# Fitting a helical minibinder to L-fucose mutarotase

A lone tryptophan sits in a loop at the binding site on our target, L-fucose mutarotase from Acidobacteriota. Around it lie strand and helix surfaces, offered to a 92-residue minibinder. All structures here are computed, and every shift in binding is a prediction rather than a measurement.

Target sequence: MKKSAPKKSRVSKKNKRYCLTLDLKNDPKLIAEYKKYHEKIWPEITRSITGSGIVDLEIYLLGTRMFMIMEVNGKFSFEAKSKADESNPKVQEWEQLMWKFQQPLPQAKPGQKWMLMDRIFKLES

Starting binder: QLEKAEKTYEEVVEAMQQLKQNPPSPEEAAKVLEPLYDTLSAGLKEIKKIRKELEKSGGDEDEETKVEYLLWNFFTAMNMIKRWIKRLRKQQ

That tryptophan is W114. The binder meets the site mainly through helix 3, flanked by helices 1 and 2. Each round changes the binder and compares it with the baseline, the best design so far.

## 1. What do M80K and R83L do?

Predicted binding holds steady, and the baseline stays. On helix 3, methionine 80 rests against the target's P110, whereas lysine only grazes G111. Position 83 has no lasting contact either way.

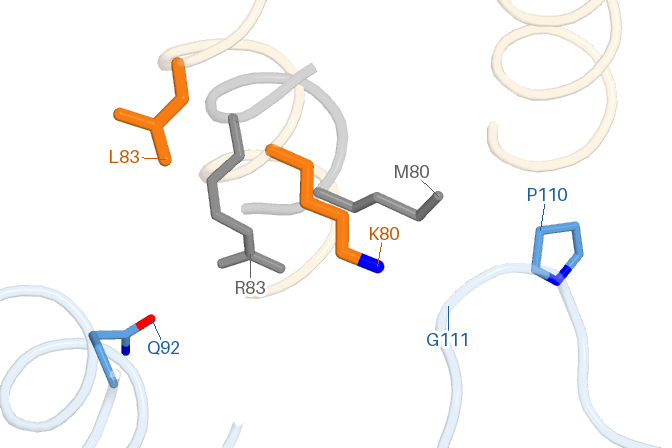
M80K and R83L near the target's Q92, P110 and G111, with old side chains gray, new ones orange and target residues blue. Each close-up shows one of several predicted models, with close polar atoms joined by dashes; only those that persist from model to model count as bonds in the text.

## 2. How does W72L fare?

The modelled interface is about as good, so tryptophan stays. It touches the target's L20, F78 and W114, while leucine reaches only F78. New contacts from binder T65 and Y69 may compensate.

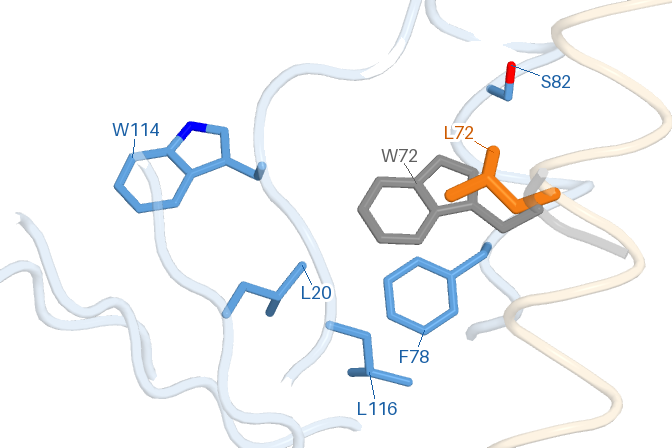
W72L beside the target's L20, F78 and W114.

## 3. What follows from Y9L, K48G and R51Q?

The set is computed to be neutral and is dropped. Position 9 loses its hydrogen bond to the target's Q112, and helix 2 loses its salt bridges to E79. The binder shifts, and its Q51 meets the target's K16 and Y18, perhaps offsetting those losses.

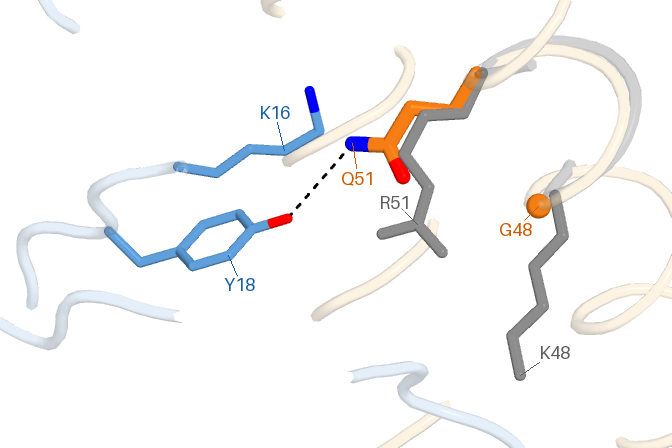
R51Q and K48G near the target's K16 and Y18, with the old binder laid onto the new pose.

## 4. What happens with T65I?

This change is predicted to strengthen binding and enters the baseline. Threonine on helix 3 touches the target's Y18, and isoleucine reaches L116 as well. A larger, nonpolar side chain probably suits this hydrophobic patch, even though binder W72 loses touch with L20 and W114.

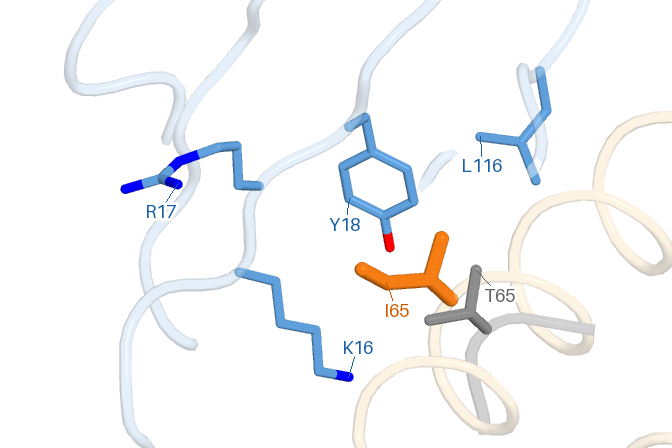
T65I among the target's K16, Y18 and L116.

## 5. Does K56E matter?

Predicted binding is essentially unchanged, and lysine stays. Neither residue at this helix 2 position keeps contact with the target.

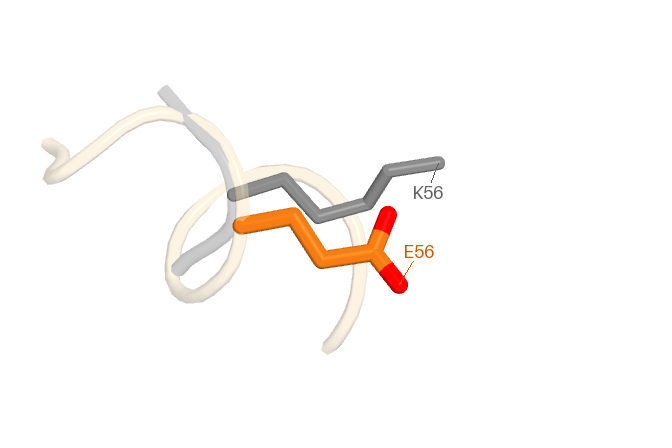
K56E, with no target residue close enough to draw.

## 6. What about E68D with F75L?

The modelled interface improves greatly, and both join the baseline. Like glutamate, the shorter aspartate lies against the target's Y18 and F78, but it adds a salt bridge to K16 and a hydrogen bond to Y18. Nearby on helix 3, leucine trades phenylalanine's contacts with the target's S82 and K83 for F78, keeping E79. Either change could contribute.

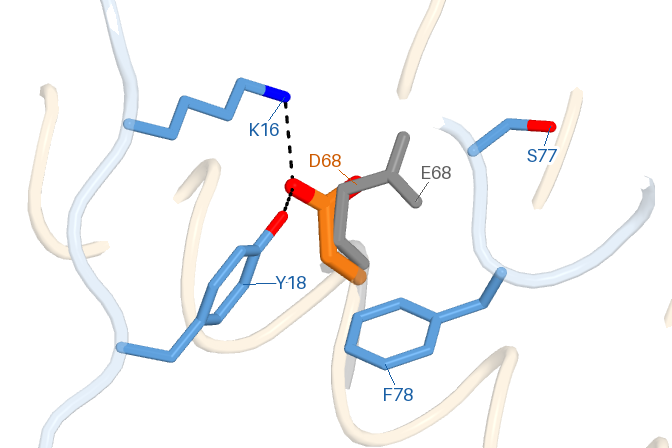
E68D beside the target's K16, Y18 and F78.

## 7. Where do L19V and D38N lead?

They leave predicted binding much as it was and are not kept. These positions, on helices 1 and 2, have no stable target contact before or after.

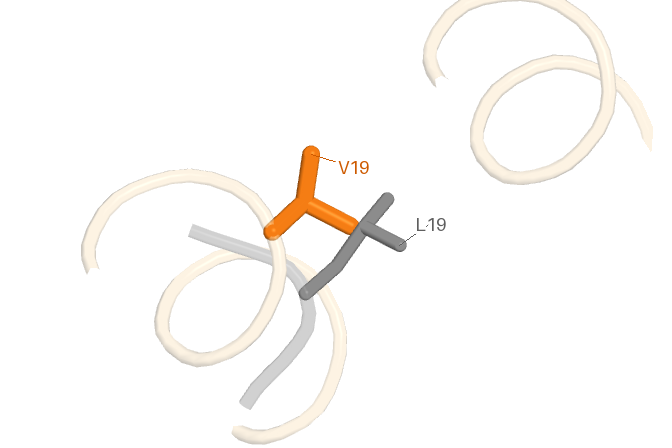
L19V, with no target residue near enough to show.

## 8. How do Y9F, T76S and R87E compare?

The computed result is a tie, so the baseline stands. Without tyrosine's hydroxyl, position 9 leans on the target's Q112 instead of hydrogen bonding to it. Serine 76 sits against the target's G111, which threonine only brushes, and position 87 remains out of contact.

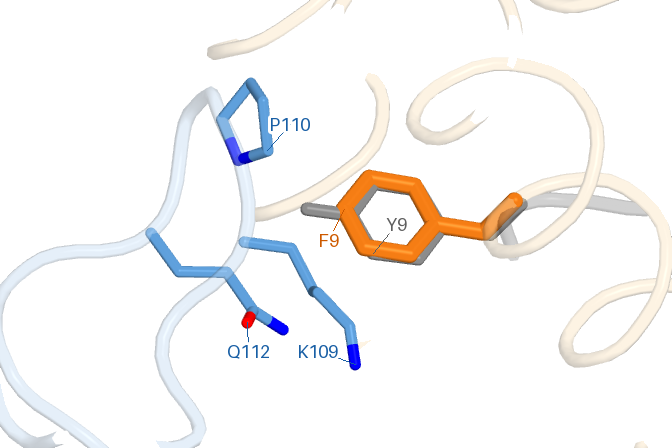
Y9F near the target's K109, P110 and Q112.

## 9. What comes of D62W, K66Q and L75S?

Together they are predicted to weaken binding sharply and are discarded. Tryptophan lies against the target's D118 and R119 but cannot replace aspartate's salt bridge to R119. Position 66 stays marginal, while serine 75 gives up leucine's contact with the target's F78. Lost charge pairing and lost hydrophobic cover are both plausible causes.

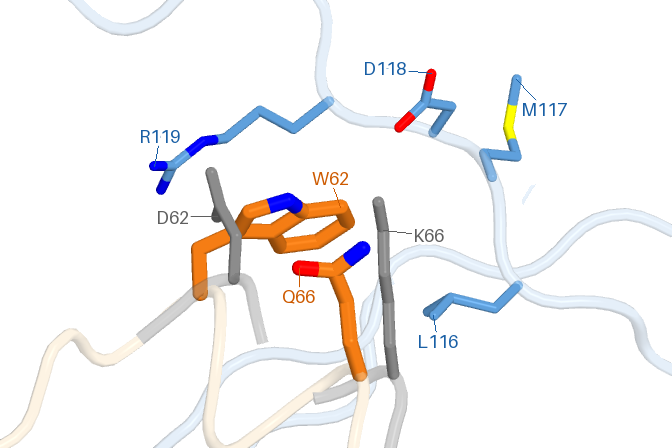
D62W and K66Q by the target's L116, D118 and R119.

## 10. What is the effect of Q17E, I47L and D68E?

The modelled interface deteriorates, so the baseline stays. Position 17 still touches the target's P110, and 47 remains out of contact. Glutamate 68 reaches the backbone of the target's F78 but loses aspartate's bonds to K16 and Y18. With round 6, this suggests that the shorter acid fits better, though neither round isolates it.

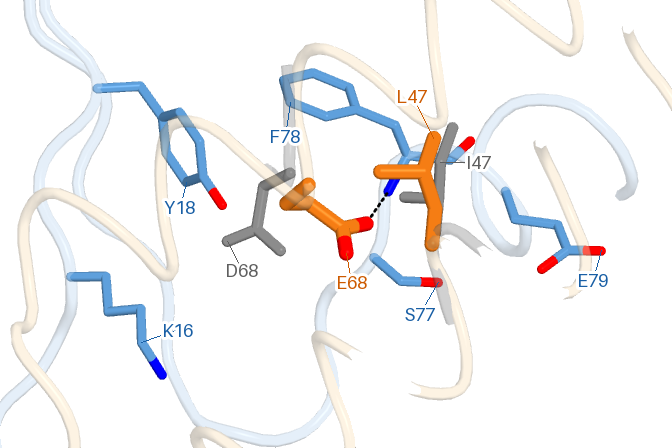
D68E and I47L with the target's K16, Y18, F78 and E79.

## 11. How do Y9E, E61D and L71Y turn out?

This set is computed to be strongly unfavorable and is dropped. Glutamate 9 pairs with the target's K109 but lacks the hydrogen bond to Q112. Shortening residue 61 breaks its salt bridge to the target's K14. Tyrosine 71 adds a hydrogen bond to the target's E79, while binder K48 and R51 let go of it. The new polar links apparently fail to compensate.

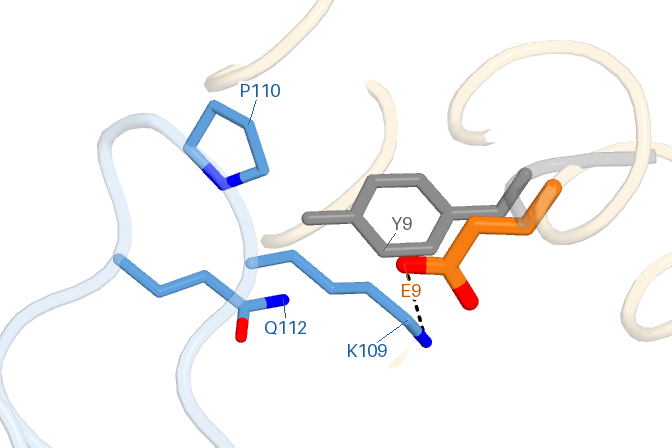
Y9E near the target's K109, P110 and Q112.

## 12. What do Y9F and R51A bring?

Predicted binding hardly moves, and neither is kept. Phenylalanine retains contact with the target's K109 but not the bond to Q112. Alanine removes a salt bridge to the target's E79, but binder K48 forms one, possibly standing in.

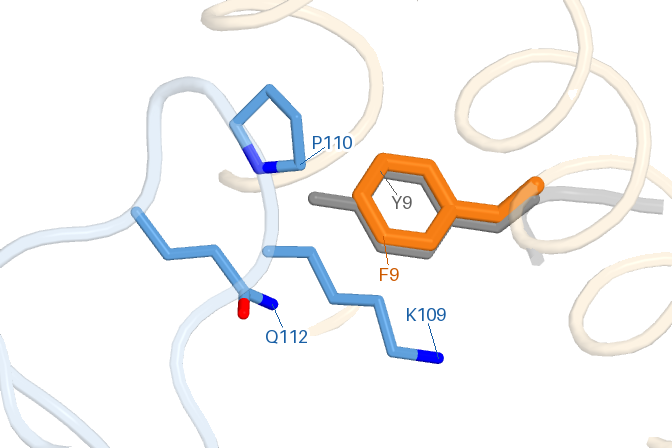
Y9F alongside the target's K109 and Q112.

## 13. What results from K48S, E64V and N73F?

The modelled interface deteriorates badly, and the baseline stands. Serine 48 cannot reach the target's E79, and position 64 still only skims K16. Phenylalanine 73 touches the target's Q112 but forfeits asparagine's hydrogen bond. Its bulk may disturb the fit, since binder Y9 and V13 also lose links to that loop.

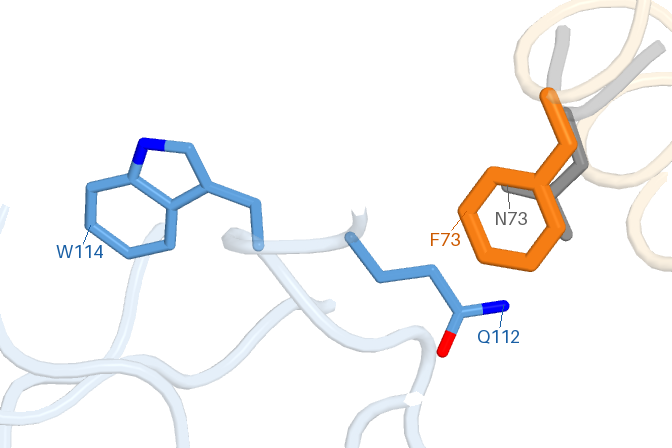
N73F beside the target's Q112 and W114.

## 14. And Y9F, V13G and N73S?

These are predicted to strengthen binding and form the new baseline. Serine keeps the hydrogen bond to the target's Q112, glycine gives up valine's contact with K109, and phenylalanine settles against G111 and Q112. Binder E10 and M16 also gain contacts with this loop. Smaller residues may let it nestle closer, though no change is isolated.

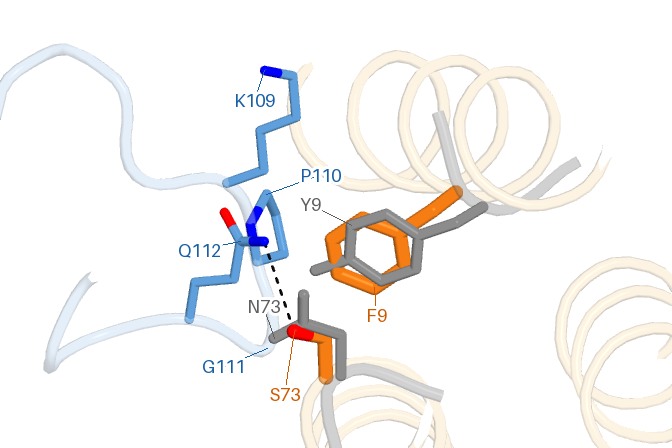
Y9F and N73S along the target's K109, P110, G111 and Q112.

## 15. What does L44F do?

It is computed to be unfavorable, so leucine stays. On helix 2, leucine has no lasting target contact, and phenylalanine merely grazes the target's E79. The ring may unsettle its neighbors: binder R51 loses its bridge to E79 and nears the like-charged K16, although binder K48 gains a bridge.

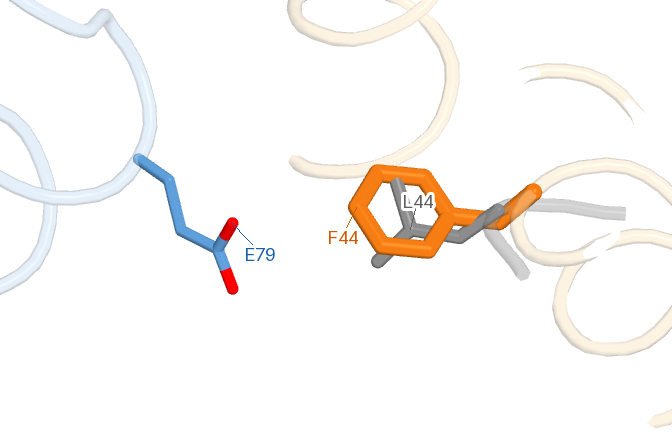
L44F near the target's E79.

## 16. How about K49A, L71I and M80L?

The set is predicted to weaken binding and is dropped. Position 49 stays out of contact, and 80 still touches the target's P110. Isoleucine 71 loses leucine's contact with the target's E79, perhaps because it branches differently, but the blame cannot be assigned.

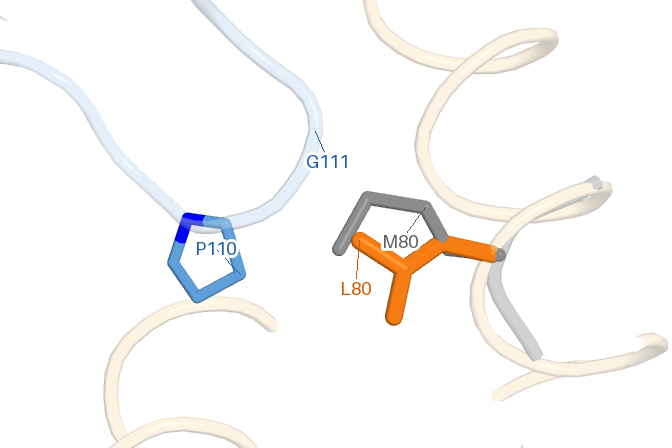
M80L beside the target's P110 and G111.

## 17. Does E14D make a difference?

The modelled interface is no better or worse, so glutamate stays. Previously out of contact, this helix 1 position now forms a salt bridge to the target's K109. Binder E10 loses touch with that lysine, so the effects may cancel.

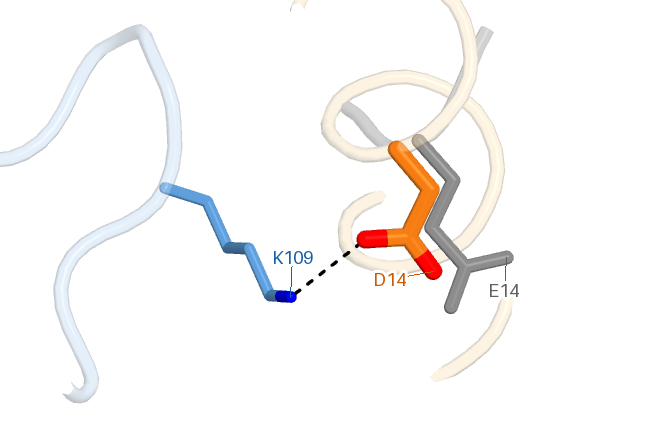
E14D near the target's K109.

## 18. What happens with S73H?

A large weakening of binding is predicted, and serine stays. Histidine keeps the hydrogen bond to the target's Q112 and presses against it, but binder F9 and E10 lose contacts with the same loop. As with phenylalanine in round 13, a ring seems too bulky here.

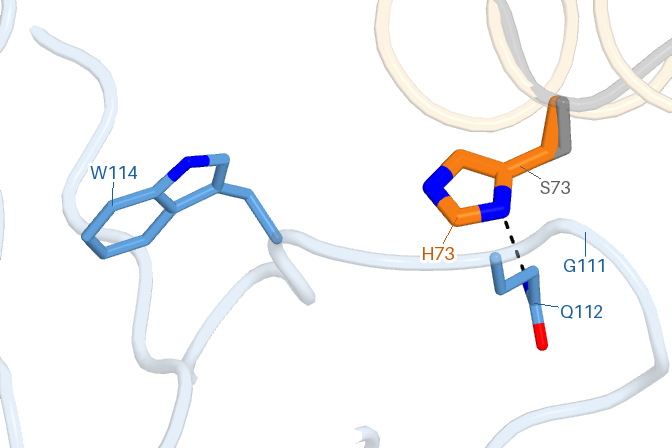
S73H among the target's G111, Q112 and W114.

## 19. What is the effect of V67A?

It is computed to be neutral and is not kept. Neither residue at this helix 3 position holds a target contact, and a few contacts lost elsewhere carry no evident cost.

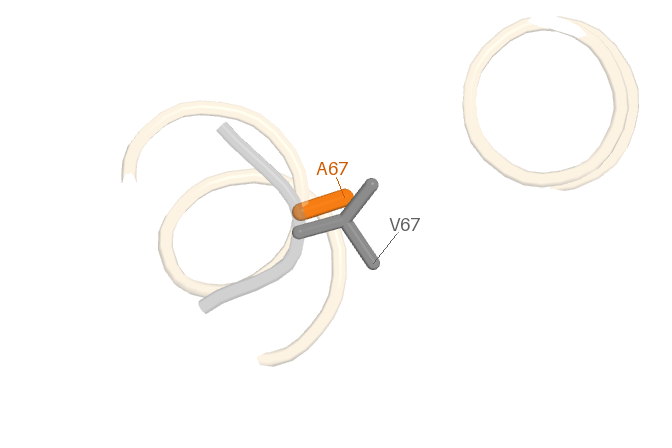
V67A, with no target residue within drawing range.

## What this target wants

The best design comes from round 14 and carries Y9F, V13G, T65I, E68D, N73S and F75L. It is predicted to bind far more strongly than the start.

Final binder: QLEKAEKTFEEVGEAMQQLKQNPPSPEEAAKVLEPLYDTLSAGLKEIKKIRKELEKSGGDEDEEIKVDYLLWSFLTAMNMIKRWIKRLRKQQ

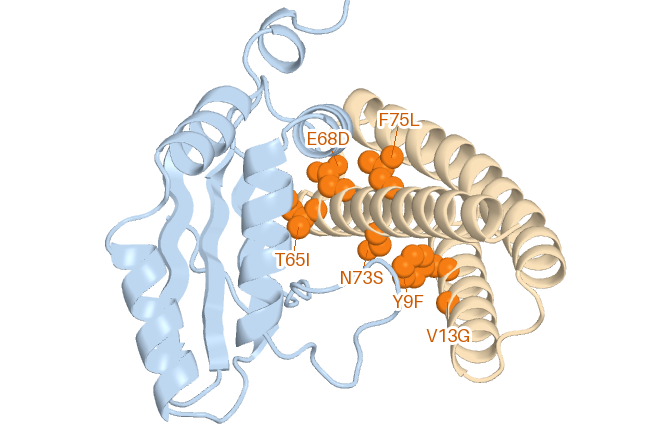
The final complex, with the target pale blue, the binder pale orange and side chains that differ from the start as orange spheres.

The predictions favor a hydrophobic face on helix 3. Isoleucine at 65, against the target's Y18 and L116, is the one gain shown in isolation. Binder Y69, W72 and L75 extend that face across the target's L20, F78 and L116, although leucine is tolerated at 72.

Among polar contacts, the predictions favor aspartate at 68, facing the target's K16 and Y18, and a small hydrogen-bonding residue at 73, facing Q112. The best design also keeps acids at 61 and 62 near the target's R119, leucine at 71 against E79, and phenylalanine at 9 with glycine at 13 beside the K109–Q112 loop. Evidence for these comes from grouped changes.

Avoid rings at 73 and phenylalanine at 44, and be wary of stripping hydrophobic bulk from 75. An extra salt bridge or hydrogen bond does not by itself promise stronger predicted binding, especially when neighboring contacts give way.